The target is an acyl-CoA thioesterase from Bacillota: MIMTKRWQDSYTEQVQILMPEHINGANRLFGGRLLSWIDVVAAVTARRHSGYDVTTACVDHLQFLGPAHMNDTVLLTGRITWTGRTSMEVRVDTYTETRGVRKHVNRAYLVMVAIDENETPVKVPSLLIETEEDKAEWEAAEKRKEERNRKRAEG

The starting design is an 86-residue minibinder: DVLLTLRLYQFREGDRARLDVAVENRREDVRVTVSARGRSYVLDLKPGENKSLTLIAPPGTRVHIDVELRNRDYRYDFDFLLKAPV

Co-folded model of the target and the binder:
């Protein structure tokens, strides 16, 4: 039985502080493992949508919009943009926040695949498309998938 | 506005995994370093340049990617394990 879910049903927020890192005394931007945080938010969002464990199939369009610095408060948000049979695309937005001012620093799209205990792909619920924004996100996701498929063929 | 876009595509290549790393750079000098299995590959890009590379390795290979924006004094790094998607 395939259910239909809204992206709001799985929407995920996570807050982190970029911790100081000891790097030979240099005043370098804390690089951290931002993608690992992005991957975790995407995984949680996809687990909530599918009801299963998930694995990351790809990171598509990791867009760098601005910097993040040590001791910034970092907010990550995740929402489903598209679903296939066993796969889901999650958009993860990353913001920094300083004294109530929020800046958009990263946007990423990740493809997650739902899996069972044997790591076999399993079917996921369909995504309900309710608004023009939802439709635009779905259509953009399909273009990313088409580009991915073209890239595979070109080898 | 977008400073750069990094696209990471993972494909099955027989019993191996293929990772295509594509970088579309917009605003400033960037260095992207991809490391796996004790080897490193460096992509240096000026504003407006696009570069890519392909890595083929067994599934489970740990990949490290480092993105350094030279004019903005910040960098990004991350790790993941290669998969061979179905």
């Amino acid at each position: 039985m395939i259910m239909t879910k809204r992206w709001q049903d799985s929407y995920t927020e996570q807050v982190q502080i970029l911790m100081p890192e000891h790097i030979n005394g240099a005043n370098r931007l804390f690089g951290g493992r931002l993608l690992s945080w992005i991957d975790v938010v995407a995984a949680v969002t996809a687990r909530r949508h599918s009801g299963y464990d998930v694995t990351t199939a790809c990171v598509d369009h990791l867009q760098f919009l601005g910097p993040a610095h040590m001791n910034d408060t970092v907010l990550l948000t995740g929402r489903i943009t598209w679903t296939g049979r066993t796969s889901m695309e999650v958009r993860v937005d990353t913001y920094t926040e300083t004294r109530g001012v929020r800046k958009h620093v990263n946007r990423a799209y990740l493809v997650m695949v739902a899996i069972d205990e044997n790591e076999t792909p399993v079917k996921v619920p369909s995504l309900l498309i309710e608004t023009e924004e939802d439709k635009a996100e779905w259509e953009a996701a399909e273009k990313r998938k088409e580009e991915r498929n073209r890239k595979r063929a070109e080898g | 506005d977008v400073l750069l876009t990094l696209r990471l595509y993972q494909f099955r290549e027989g019993d191996r995994a293929r990772l295509d790393v594509a970088v579309e750079n917009r605003r400033e000098d960037v260095r992207v370093t991809v490391s796996a299995r004790g080897r490193s590959y460096v992509l240096d890009l000026k504003p407006g340049e696009n570069k890519s590379l392909t890595l083929i390795a067994p599934p489970g290979t740990r990949v490290h990617i480092d993105v350094e924006l030279r004019n903005r004094d910040y960098r990004y790094d991350f790790d993941f394990l290669l998969k061979a998607p179905v």

The site centres on a target strand, whose V59, L62 and F64 form backbone hydrogen bonds with the binder's first strand. On one side, the binder's Y74, Y76 and F78 cover a hydrophobic patch that includes target L35, F64 and P67. On the other, the binder's R7, Y9, F11, R18 and D20 face a charged target helix carrying E147, R148, K151 and R152. All structures here are computer models, and all binding effects are predicted from them rather than measured.

Given D to Y at position 20, the first mutant is expected to surpass the starting design in binding. Both side chains rest against target K151 from the binder's second strand, but a ring probably covers the lysine's hydrocarbon stem better than a short carboxylate does. This mutant becomes the running best, on which changes are tried until something beats it.

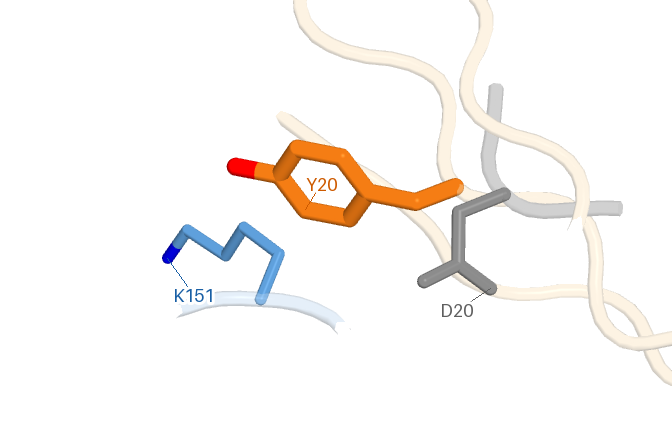
D to Y at position 20 beside target K151, with the old side chain gray, the new one orange and the target blue. The close-ups each come from a single predicted structure, whose polar contacts are dashed; the text counts only contacts that most of the models share.

With L to M at position 4 in place, the binder roughly matches the running best in predicted binding. Either hydrophobic side chain lies against target F64, and the backbone hydrogen bond to it persists. L4 stays.

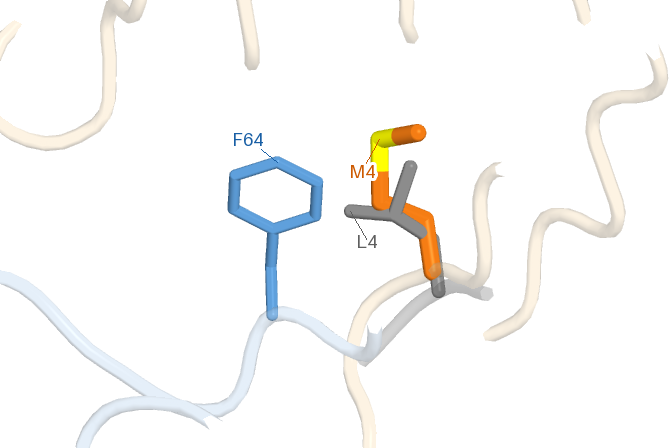
L to M at position 4, with target F64.

The next mutant combines R to Q at position 18, Y to D at 20, Y to W at 76 and F to H at 78, which greatly impairs predicted binding. The pose shifts, and binder positions 18 and 20 let go of the target helix. W76 leaves target F64 for L35 and L62, while the more polar H78 hydrogen-bonds to target S36. With both flanks disturbed, no single change can be blamed.

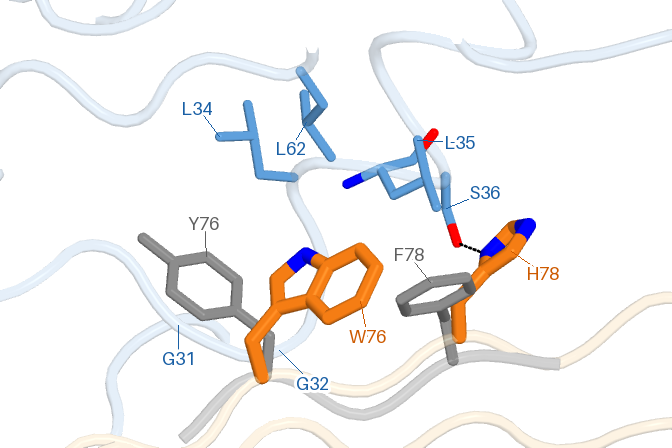
Y to W at position 76 and F to H at 78 near target L34, L35, S36 and L62, with the old binder laid onto the new pose.

The mutant with L to A at position 6 is a keeper, predicted to bind better. This first-strand residue gives up side-chain contact with target L62 and F64 but retains its backbone hydrogen bonds, and the binder's L8 now rests on target V59. A smaller side chain may let the paired strands settle together more comfortably.

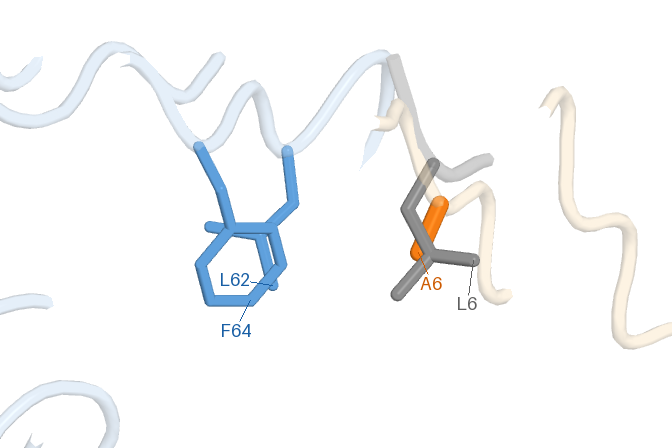
L to A at position 6, with target L62 and F64.

Adding V to I at position 67 should leave predicted binding about the same. The longer side chain reaches target F64 from the sixth strand, where valine has no steady contact, but the extra touch brings no clear benefit. V67 stays in the binder.

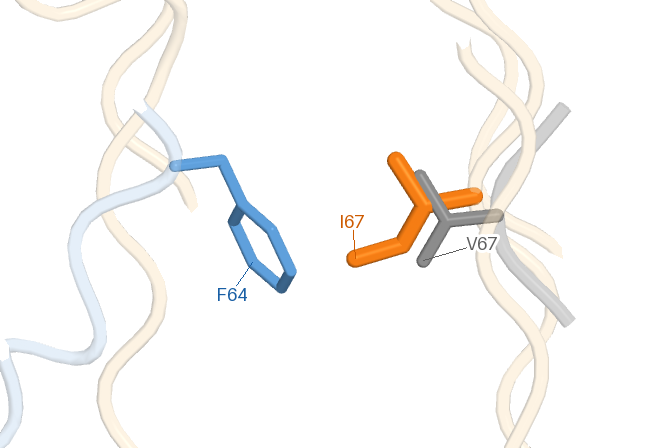
V to I at position 67, with target F64.

Given V to L at position 2, L to M at 3, Y to R at 9 and F to L at 80, the mutant is expected to fall far short of the running best. The first two changes preserve their loop's contacts. R9 forms salt bridges with target D60 and E147 but leaves target C58 and K151, and L80 no longer reaches target V59. Lost aromatic packing may outweigh the new charge pairs.

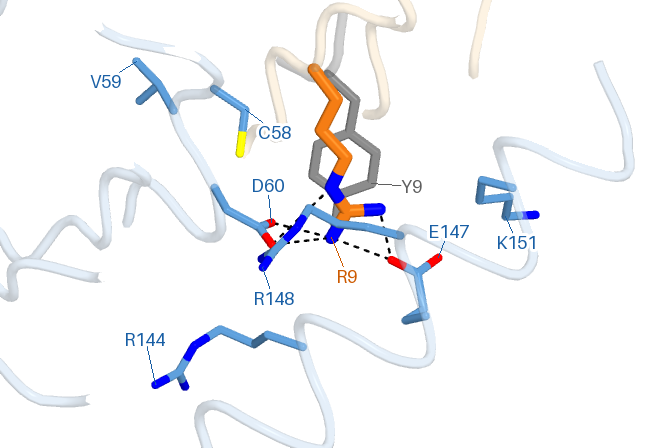
Y to R at position 9, with target C58, D60, E147, R148 and K151.

With R to G at position 18, Y to D at 74, F to E at 78 and K to E at 83 in place, the binder is predicted to underperform the running best by a wide margin. It cannot be placed reliably on the target, so its contacts are unknown. One plausible cost is putting a charge where F78 meets target G32 and L35.

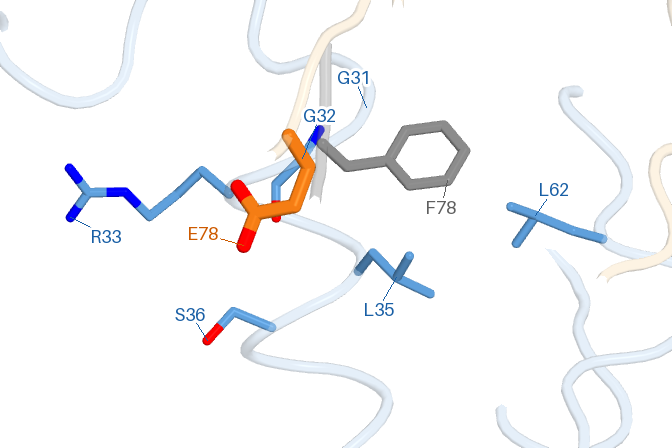
F to E at position 78, with target G32, L35, S36 and L62.

Changing P to V at position 85 hardly moves predicted binding. In the binder's tail, valine touches target T55 where proline has no steady partner, while the binder's T5 loses target Q63. The running best is unchanged.

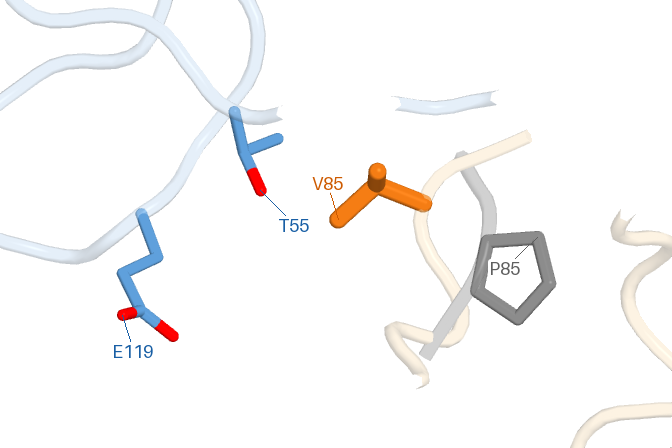
P to V at position 85, with target T55 and E119.

The mutant with T to D at position 5, L to I at 8, Y to D at 20 and Y to F at 76 is one to drop, predicted to bind far worse. D5 hydrogen-bonds to target H61 and Q63, I8 and D20 keep their partners, and F76 loses target L29. These modest differences do not explain so large a fall, though undoing the earlier gain at position 20 probably contributes.

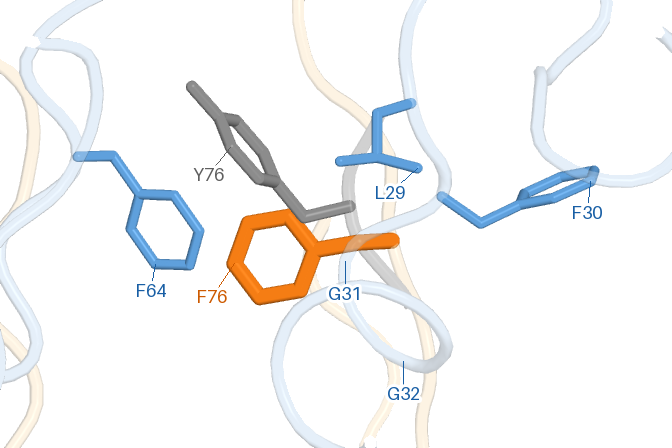
Y to F at position 76, with target L29 and F64.

Adding F to Q at position 11 should make modelled binding weaker. Phenylalanine spans target K151 and R152, whereas glutamine touches only the latter, and the binder's R18 loses its hydrogen bond to that residue's backbone. As at position 20, a ring seems to suit these long basic side chains. F11 stays.

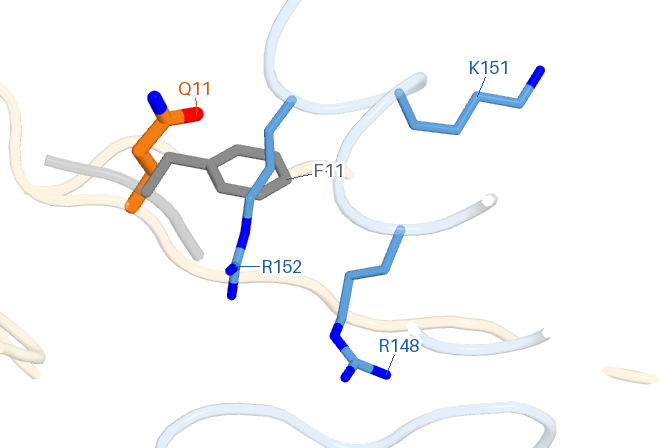
F to Q at position 11, with target R148, K151 and R152.

Given L to P at position 3, Q to F at 10, R to Q at 37 and R to S at 72, the mutant is expected to surpass the running best. F10 trades a hydrogen bond to the backbone of target A57 for packing across target T56, A57 and C58. P3, which has no backbone NH, loses target F64 but keeps L65. Binder loop positions 37 and 72 make no steady contact before or after. F10 is a plausible source of the gain, but no mutant isolates it, and all four changes carry forward.

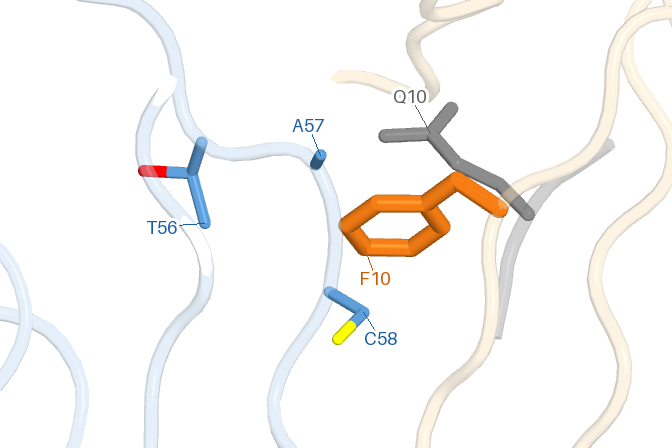
Q to F at position 10, with target T56, A57 and C58.

With L to M at position 4, F to E at 10, and Y to F at both 74 and 76 in place, the binder is predicted to trail the running best badly. M4 keeps leucine's contacts, but E10 only grazes target A57. Without their hydroxyls, binder residues 74 and 76 lose hydrogen bonds to the target backbone at A68 and G66, respectively. Any of these losses could contribute.

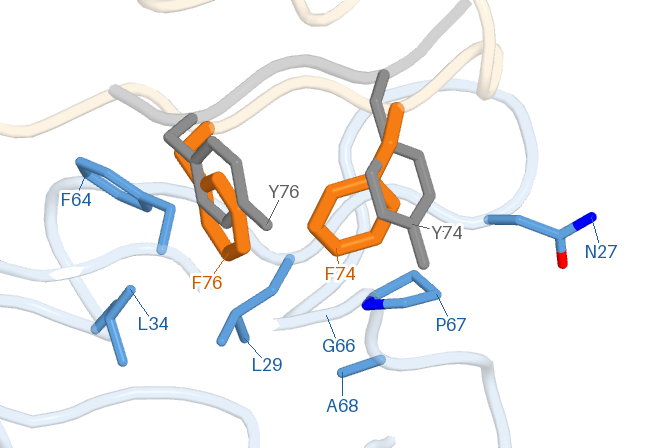
Y to F at positions 74 and 76, with target F64, G66, P67 and A68.

Changing P to V at position 85, now on the newer running best, again does little to predicted binding. Proline just brushes target A57 and valine finds no steady contact, suggesting that this position contributes little. P85 stays.

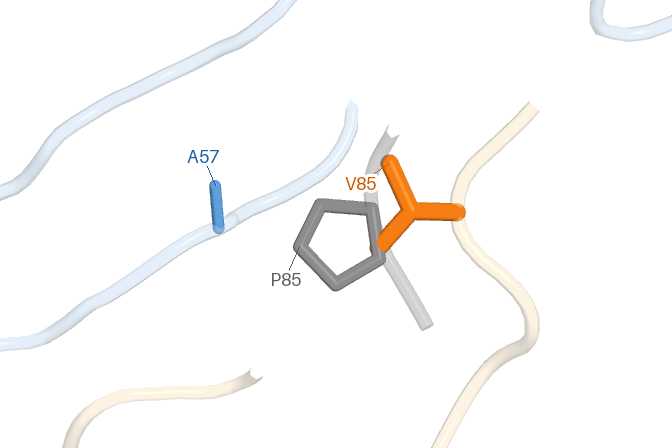
P to V at position 85, with target A57.

The mutant with R to D at position 18 is set aside, predicted to bind far worse. Arginine reaches from the second strand to hydrogen-bond with the backbone of target R152 and touch target G155. Aspartate does neither, and the binder's Y9 and F11 also lose target K151. An acid might seem a natural partner for this largely basic helix, but reach and hydrogen-bond donation appear to matter more.

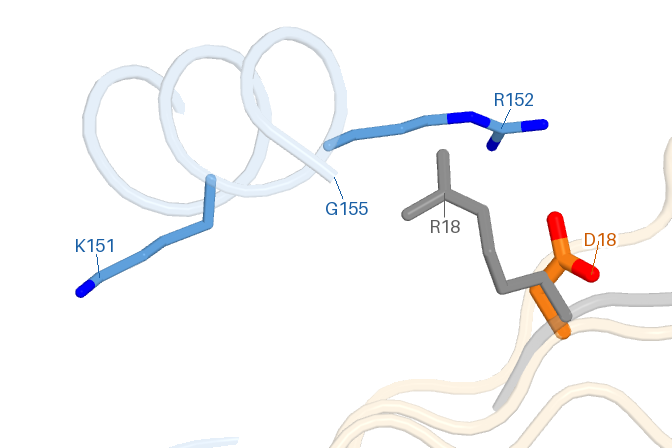
R to D at position 18, with target K151, R152 and G155.

Adding Y to R at position 9, this time alone, should make modelled binding much weaker. Arginine forms a salt bridge with target D60 and still touches C58 and R148, but binder positions 9, 11 and 20 all lose target K151. The tyrosine, which stays, may organize a cluster of rings around that lysine.

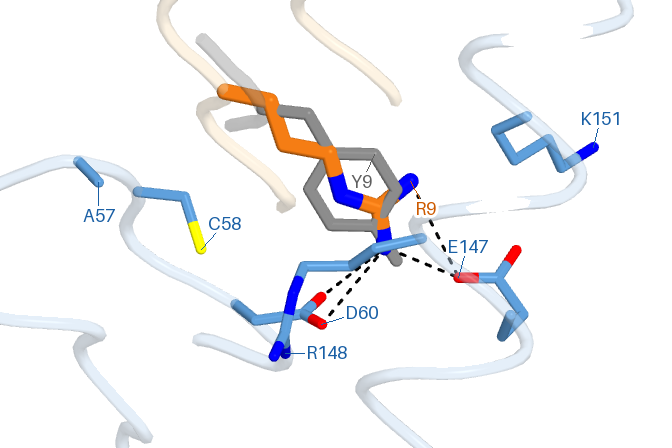
Y to R at position 9, with target C58, D60, R148 and K151.

Given Y to P at position 74, the mutant is expected to fall short of the running best. Tyrosine lies against target P67 and hydrogen-bonds to the backbone of target A68, while proline merely skims target R28. Proline may also fit poorly in the binder's seventh strand.

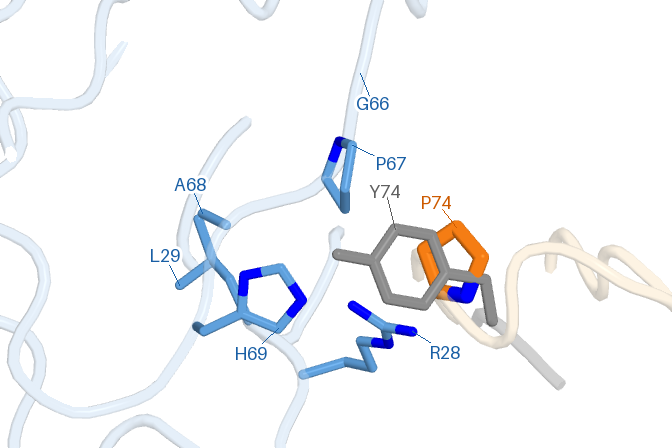
Y to P at position 74, with target R28, P67 and A68.

With L to K at position 4, Y to F at 9, Y to K at 76 and K to V at 83 in place, the binder is predicted to do far worse than the running best. No trustworthy pose emerges, so any explanation is tentative. Lysines replace residues that cover the hydrophobic target F64, and F9 lacks a hydroxyl to offer target D60.

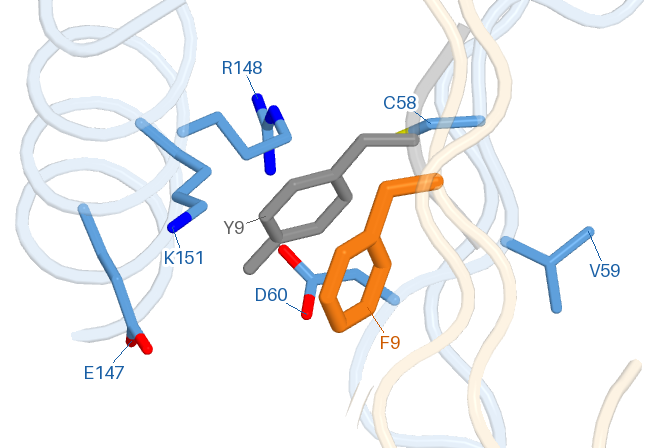
Y to F at position 9 near target C58, D60, R148 and K151, with the mutant laid onto the earlier design's pose.

The best design overall, predicted to bind far better than the start and with a confidently modelled interface, carries L to P at position 3, L to A at 6, Q to F at 10, D to Y at 20, R to Q at 37 and R to S at 72: DVPLTARLYFFREGDRARLYVAVENRREDVRVTVSAQGRSYVLDLKPGENKSLTLIAPPGTRVHIDVELRNSDYRYDFDFLLKAPV

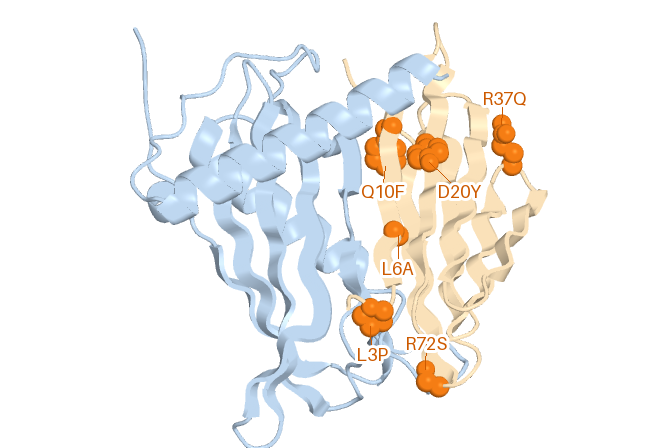
The final complex, with the target pale blue, the binder pale orange and side chains that differ from the start as orange spheres.

The predictions favor a binder whose positions 4, 6 and 8 pair with the target strand through the backbone, with a hydrophobic side chain at 4 and a small one at 6. Toward the target helix, they favor rings at binder positions 9, 11 and 20 around target K151, and a long hydrogen-bond donor, arginine, at 18. On the opposite flank, tyrosine at 74 suits target P67 and A68. The binder's F10, Y76 and F78 also appear useful, though they are only ever changed in combination.

The predictions argue against swapping these rings for charged or small side chains, even to gain a salt bridge, and against an acid at 18 or proline at 74. The hydrophobic swaps tried at binder positions 4, 67 and 85 offer no clear predicted gain.